# A nanobody against the RWD domain of human RWD domain-containing protein 4

Target sequence: MELEALRSIYEGDESFRELSPVSFQYRIGENGDPKAFLIEISWTETYPQTPPILSMNAFFNNTISSAVKQSILAKLQEAVEANLGTAMTYTLFEYAKDNKEQF

Starting nanobody, numbered sequentially along the chain: QVQLQESGGGLVQAGGSLRLSCTTSGFTFITLADSWFRQAPGEEREFVGAIDADGIWIDYADSVKGRFTISRDNAKNTFYLQMNSLKTEDTAVYYCAKEVLRPTGRYSVTYNYWGQGTQVTVSS

Predicted starting complex, target first:
């Protein structure tokens, strides 16, 4: 299922962290990059029929202004809406990676 | 019962150095990050920097980058803030904080624990 797929896809990827069977973190950007940030995705009870919870509350995101965090979250929420009903966690992390420079 | 206790604060002249310590006890939760924050009178609490549990990812606020260094000693359950080239603008109460993964029934959630603060005063 999606959990096992994520574990397989991200095996050996030091940017990925499984916080729990329903909560995951991904670091976008390289160590030392001033524009690097973390995205946390947590599955809701009826995920993926309902949106996952997106968060940027990690301590490491405190170098990023509230306005920038809200911009990132708004763009990710658009991607969530486009993917409702399908497994989307890999898609969301890849979207954040691919669009890092536009945030 | 979990505790974080800051020590090492005090009065120092501008250009001087000071080392803060945060001793932690009672934690059985997985640590995600350890961090320092500060708060000057009449201002909001400000992020100073953070270090992850493995010491691989370390980040600092722009205002302290190059002058402050965070480190950890896991054998002593302690993490540190080395403050060099201190400025009067660094005057604040400094707080240590720990971000952990805390179990809640079937789930785990991120949760933050805070110390009580230690005063750092930098005189001109």

All structures and binding outcomes here are computed predictions, not measurements.

## Step 1

Binder Leu32 to Val, Ile56 to Arg and Trp57 to Arg come together. On the target, Leu32 grazes Arg17 and Leu19, Ile56 makes a backbone hydrogen bond to Asn31, and Trp57 covers Arg27, Glu30, Asn31, Ala36 and Phe60. With these mutations, the binder is predicted to grip slightly better and becomes the parent sequence, on which further mutations are made.

Val32 packs against target Leu19 and makes a backbone hydrogen bond to Arg17, perhaps offsetting losses elsewhere. Binder Arg56 has no steady partner, while Arg57 keeps target Phe60 but approaches the like-charged Arg27.

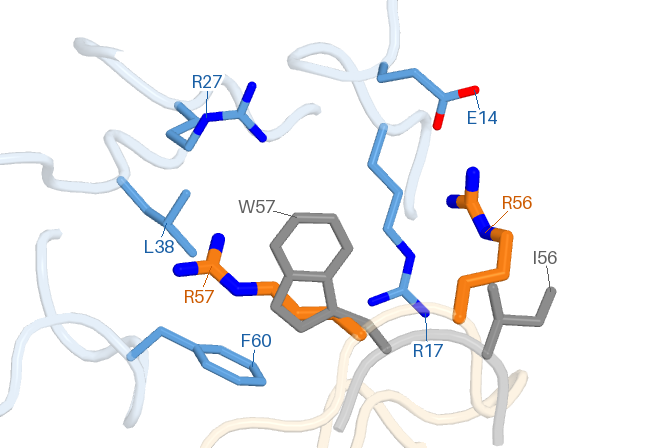
Trp57 to Arg and Ile56 to Arg (old side chains gray, overlaid on the new pose; new ones orange), with target Arg17, Arg27 and Phe60 in blue. Each close-up shows one of several predicted models, with close polar atoms joined by dashes; the discussion ignores those that don't recur across predictions.

## Step 2

Ala53 to Trp accompanies Thr110 to Tyr. Ala53 skims target Arg17, and Thr110 hydrogen-bonds to target Glu40, Ser55 and Asn57. The pair makes predicted binding little different and is dropped. Trp53 lies against target Arg17 and Leu19, and Tyr110 reaches the target backbone at Phe24 and Ile41, but binder Val32 loses its hydrogen bond, possibly cancelling the gains.

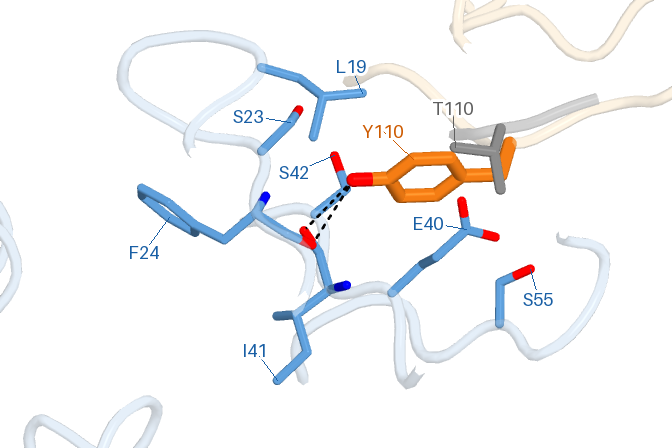
Thr110 to Tyr, with target Phe24, Glu40 and Ile41.

## Step 3

Ile30 to Lys joins Ala53 to Trp; the old residues brush target Leu19 and Arg17, respectively. This binder is a stronger predicted hit than the parent sequence and replaces it. Lys30 hydrogen-bonds to the backbone of target Leu19, Trp53 covers Arg17 and Leu19, and binder Asp54 gains a salt bridge to Arg17. Either mutation could be responsible.

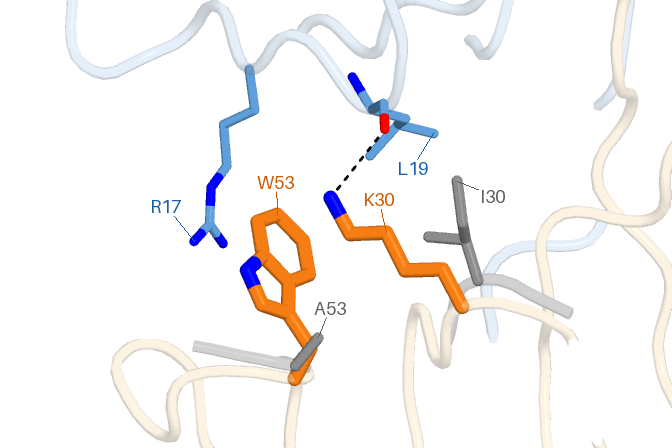
Ala53 to Trp and Ile30 to Lys, with target Arg17 and Leu19.

## Step 4

Lys98 to Leu and Val109 to Ile alter residues that graze target Phe59 and rest on target Ile53, respectively. The modelled variant may well bind as tightly as the parent sequence, which stays. Both replacements keep the same contacts, apparently adding little.

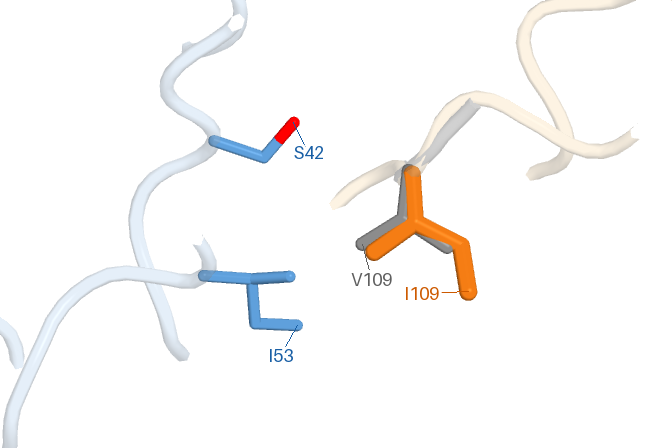
Val109 to Ile, with target Ser42 and Ile53.

## Step 5

Glu99 to Trp replaces a CDR3 residue lying against target Phe59, near the like-charged Glu40. Carrying it, the binder is greatly impaired in predicted binding, and the mutation is discarded. No reliable pose emerges; the indole may be too bulky here.

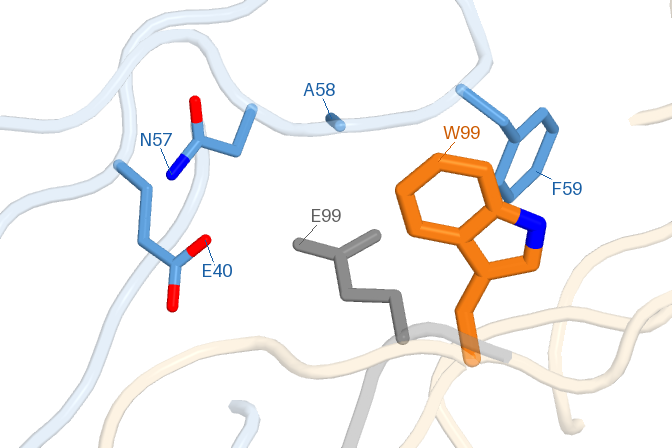
Glu99 to Trp, with target Glu40 and Phe59.

## Step 6

Val109 to Leu is paired with Thr110 to Tyr. Val109 touches target Ile53, and Thr110 hydrogen-bonds to target Glu40. With both mutations, the binder is expected to grip better and becomes the parent sequence.

Leu109 keeps target Ile53. Tyr110 lies across target Glu40, Ile41 and Ser55 and hydrogen-bonds to the backbone of Phe24 and Ile41. A hydroxyl-tipped ring plausibly suits these strands, although it brought no net gain in step 2, so Leu109 or the surrounding sequence may matter.

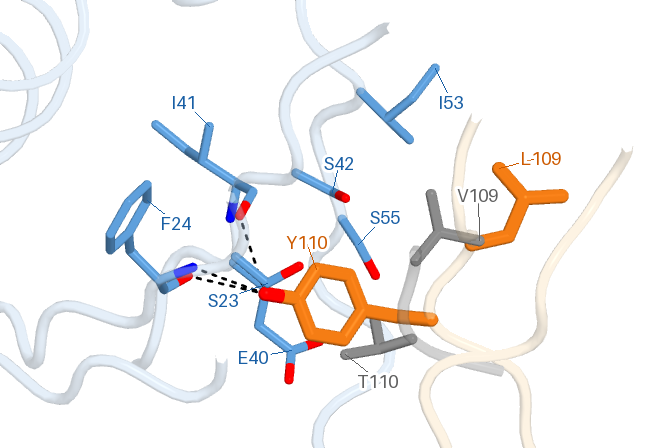
Thr110 to Tyr and Val109 to Leu, with target Phe24, Ile41 and Ile53.

## Step 7

Trp53 to Ala and Glu99 to Gln change the ring covering target Arg17 and Leu19 and the acid beside target Phe59. They make predicted binding much weaker and are dropped. The pose shifts, and although Gln99 hydrogen-bonds to the target backbone at Asn57 and Phe59, binder positions 30, 32 and 53 all release Leu19. Losing that patch may outweigh any relief of charge repulsion.

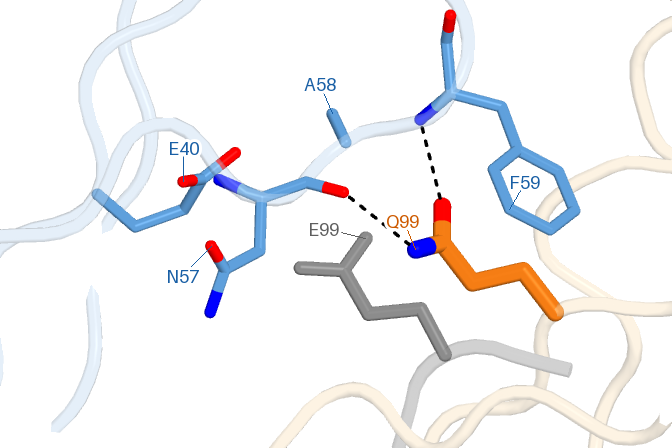
Glu99 to Gln, with target Glu40, Asn57 and Phe59.

## Step 8

Tyr110 to Asn exchanges the ring spanning target Glu40, Ile41 and Ser55 for a short amide. This binder is a far weaker predicted hit, so the parent sequence stands. Asn110 only hydrogen-bonds to target Glu40, suggesting that this bond cannot replace tyrosine's reach and packing.

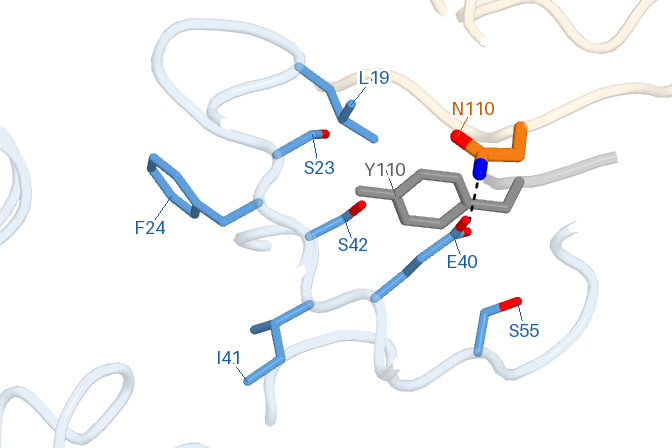
Tyr110 to Asn, with target Phe24, Glu40 and Ile41.

## Step 9

Val32 to Ile comes with Arg106 to Gly. Val32 rests on target Leu19, and Arg106 forms a salt bridge with target Glu45. The modelled variant may well bind as tightly as the parent sequence, which is retained. Ile32 keeps its contact, and the lost bridge seems dispensable.

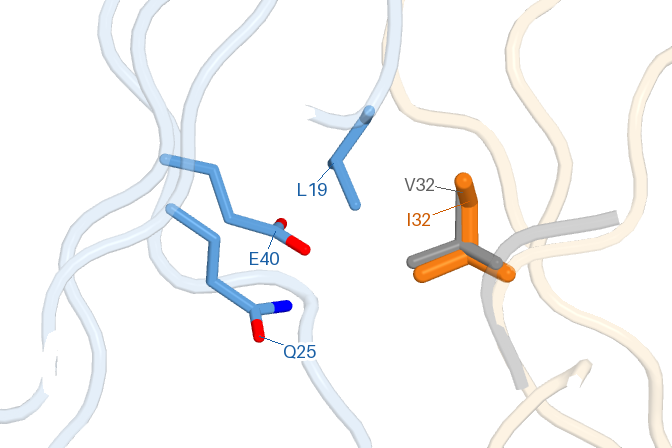
Val32 to Ile, with target Leu19, Gln25 and Glu40.

## Step 10

Lys30 to Glu reverses the charge of a CDR1 residue lying against target Leu19. Carrying it, the binder is impaired in predicted binding, and Lys30 stays. Glu30 merely skims target Leu19 and Ser20; the shorter, negative side chain probably packs less well and may be disfavored by this acidic target.

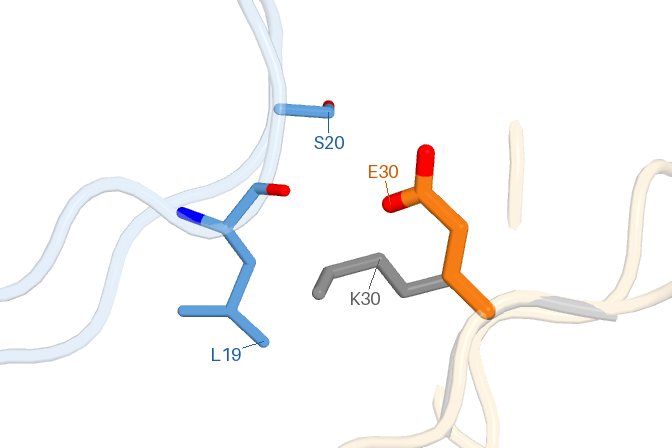
Lys30 to Glu, with target Leu19 and Ser20.

## Step 11

Trp53 to Ala is combined with Ser108 to Gly. Trp53 covers target Arg17 and Leu19, and Ser108 makes a backbone hydrogen bond to target Ser42. With these mutations, the binder is predicted to grip far worse, and neither is kept. Ala53 has no lasting contact, and Gly108 only brushes the target. The parallel with step 7 implicates the missing tryptophan, though neither step isolates it.

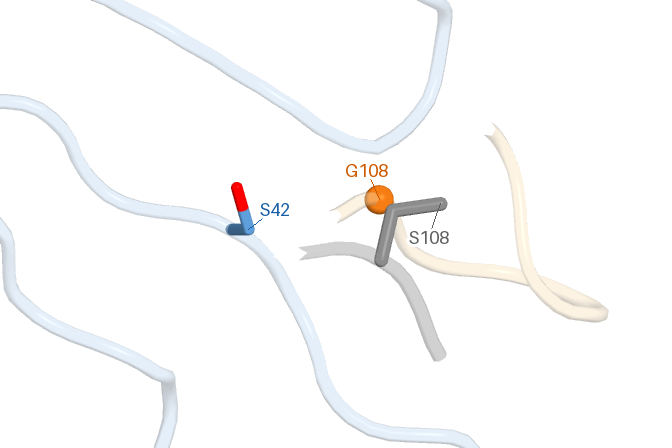
Ser108 to Gly, with target Ser42.

## Step 12

Ser108 to Gln accompanies Tyr111 to Leu. Ser108 bonds to target Ser42, while Tyr111 has no steady target partner. The pair makes predicted binding slightly stronger and enters the parent sequence. Gln108 keeps the backbone bond and adds hydrogen bonds to target Ser20 and Ser23, while Leu111 stays unengaged. Which mutation helps is unclear.

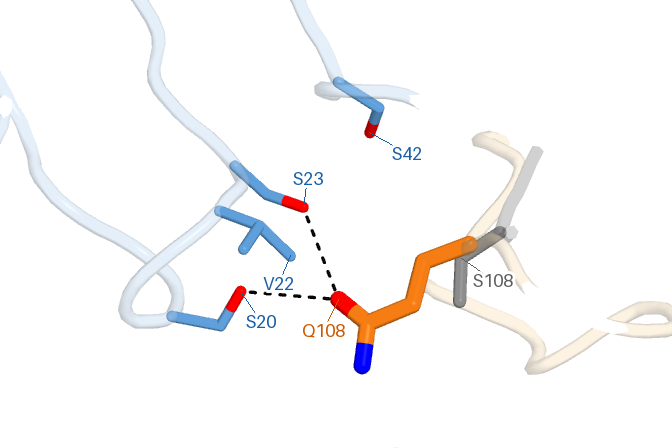
Ser108 to Gln, with target Ser20, Ser23 and Ser42.

## Step 13

Arg106 to Gly, now alone, removes the side chain paired with target Glu45. This binder is a comparable predicted hit to the parent sequence, which stays. Gly106 scarcely reaches Glu45, so the salt bridge probably contributes little, as is common for ion pairs exposed to water.

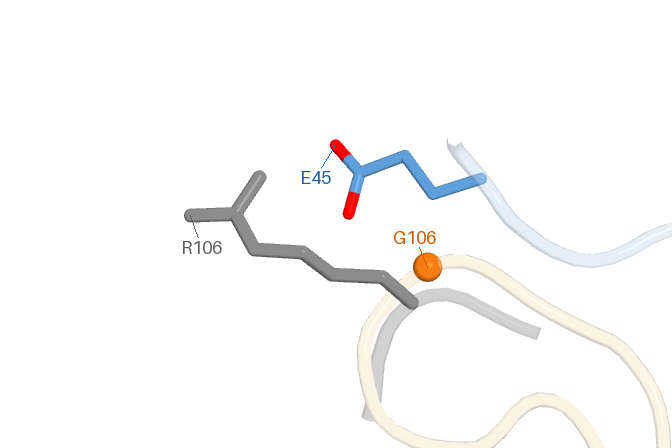
Arg106 to Gly, with target Glu45.

## Step 14

Lys30 to Glu and Ser35 to Leu alter residues touching target Leu19 and Phe59, respectively. The modelled variant may well bind far less tightly than the parent sequence and is discarded. It has no dependable pose. Glu30 was unfavorable alone, and leucine may additionally crowd Phe59.

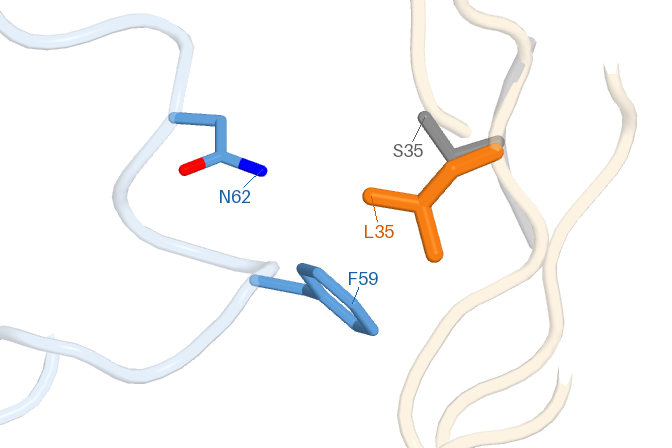
Ser35 to Leu, the old binder overlaid on the new pose, with target Phe59 and Asn62.

## Step 15

Asp54 to Tyr and Tyr107 to Ser replace the partners of target Arg17 and Ile53, respectively. Carrying both, the binder is severely impaired in predicted binding, and the parent sequence stands. The pose is uncertain; losing the salt bridge, the aromatic packing or both could be responsible.

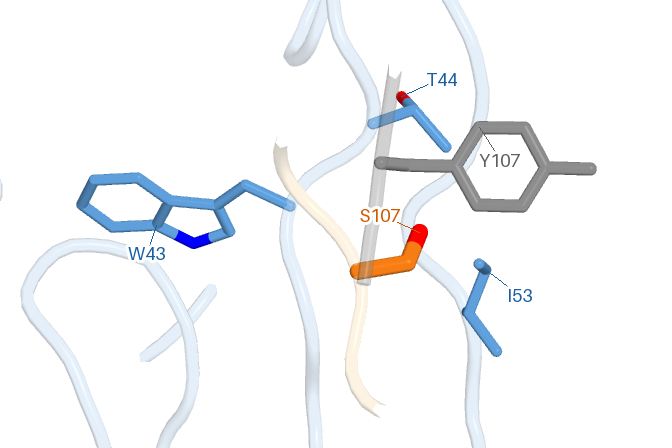
Tyr107 to Ser, with target Trp43, Thr44 and Ile53.

## Step 16

Asp59 to Lys and Ala97 to Leu change binder residues lying against target Phe60 and Phe59, respectively. With these mutations, the binder is expected to grip far worse, and both are dropped. It cannot be placed reliably, perhaps because of the reversed charge or the added bulk beside the rings.

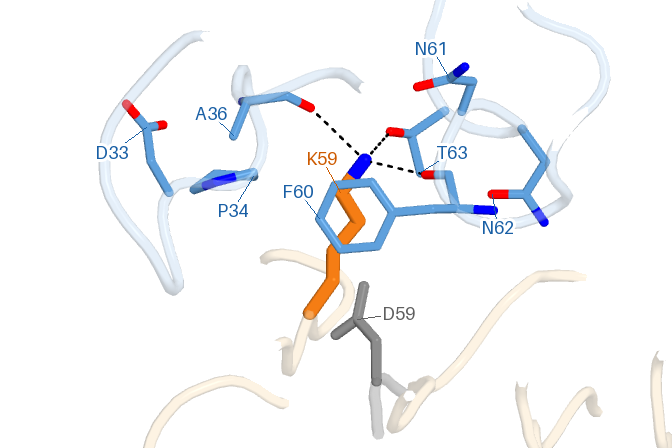
Binder Asp59 to Lys, with target Phe60 and Asn62.

## Step 17

Pro103 to Glu changes a CDR3 residue with no lasting target contact. It makes predicted binding slightly stronger and is kept. Glu103 has no steady partner either, so the contacts do not explain the gain.

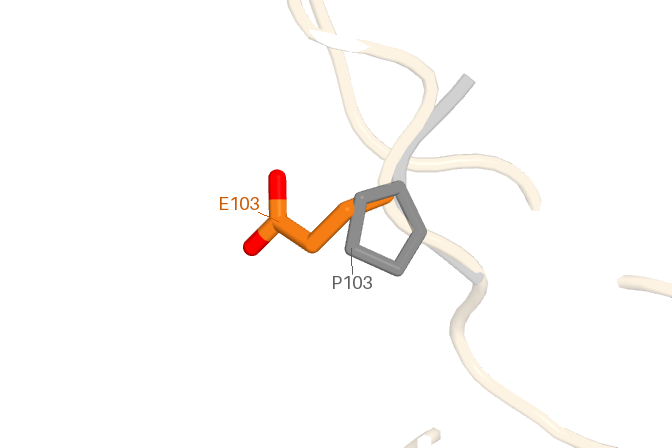
Pro103 to Glu, with no target residue near enough to draw.

## Step 18

Gln108 to Ser shortens a residue that hydrogen-bonds to target Ser20 and Ser23 and touches Val22. This binder is a comparable predicted hit to the parent sequence, which keeps Gln108. Ser108 retains only the backbone bond to target Ser42, suggesting that glutamine's extra contacts add little.

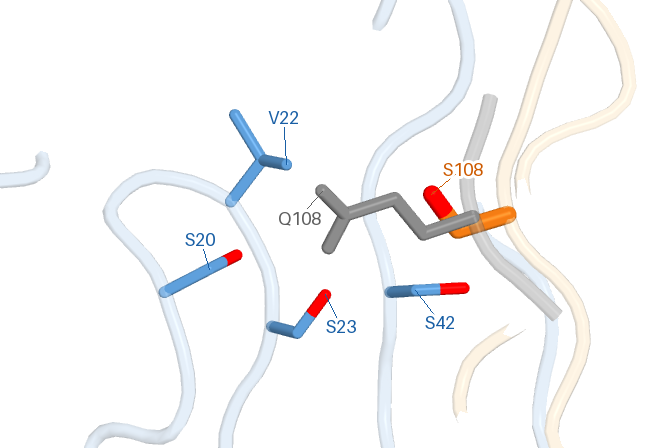
Gln108 to Ser, with target Ser20, Val22, Ser23 and Ser42.

## What the target wants from a binder

The best design, reached in step 17, is predicted to bind far better than the starting nanobody.

Final sequence: QVQLQESGGGLVQAGGSLRLSCTTSGFTFKTVADSWFRQAPGEEREFVGAIDWDGRRIDYADSVKGRFTISRDNAKNTFYLQMNSLKTEDTAVYYCAKEVLRETGRYQLYLNYWGQGTQVTVSS

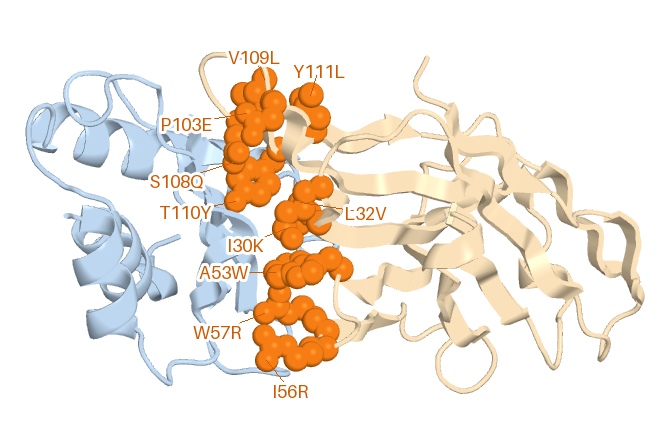
The final complex, with the target pale blue, the binder pale orange and the side chains that differ from the start as orange spheres.

The predictions favor covering three target patches. The loop pair Phe59 and Phe60 meets small binder residues (Ser35, Ala50, Ala97), framework aromatics (Phe37, Phe47, Trp114) and charged residues including Asp59 and Glu99. Target Arg17 and Leu19 are matched by binder Lys30, valine or isoleucine at 32, a broad ring at 53 and acids at 52 and 54. Along the target's strands, the predictions favor binder Tyr110 reaching the backbone, an aliphatic residue at 109 against Ile53, and serine or glutamine at 108 keeping the backbone bond to Ser42. The salt bridge from binder Arg106 appears optional.

In the binder, the predictions disfavor Glu30, Trp99 and Asn110, each tried alone. Paired mutations also warn, less specifically, against bulk at 35 or 97, glutamine at 99, replacing Asp54 or Asp59, and cutting back to Ala53, Ser107 or Gly108.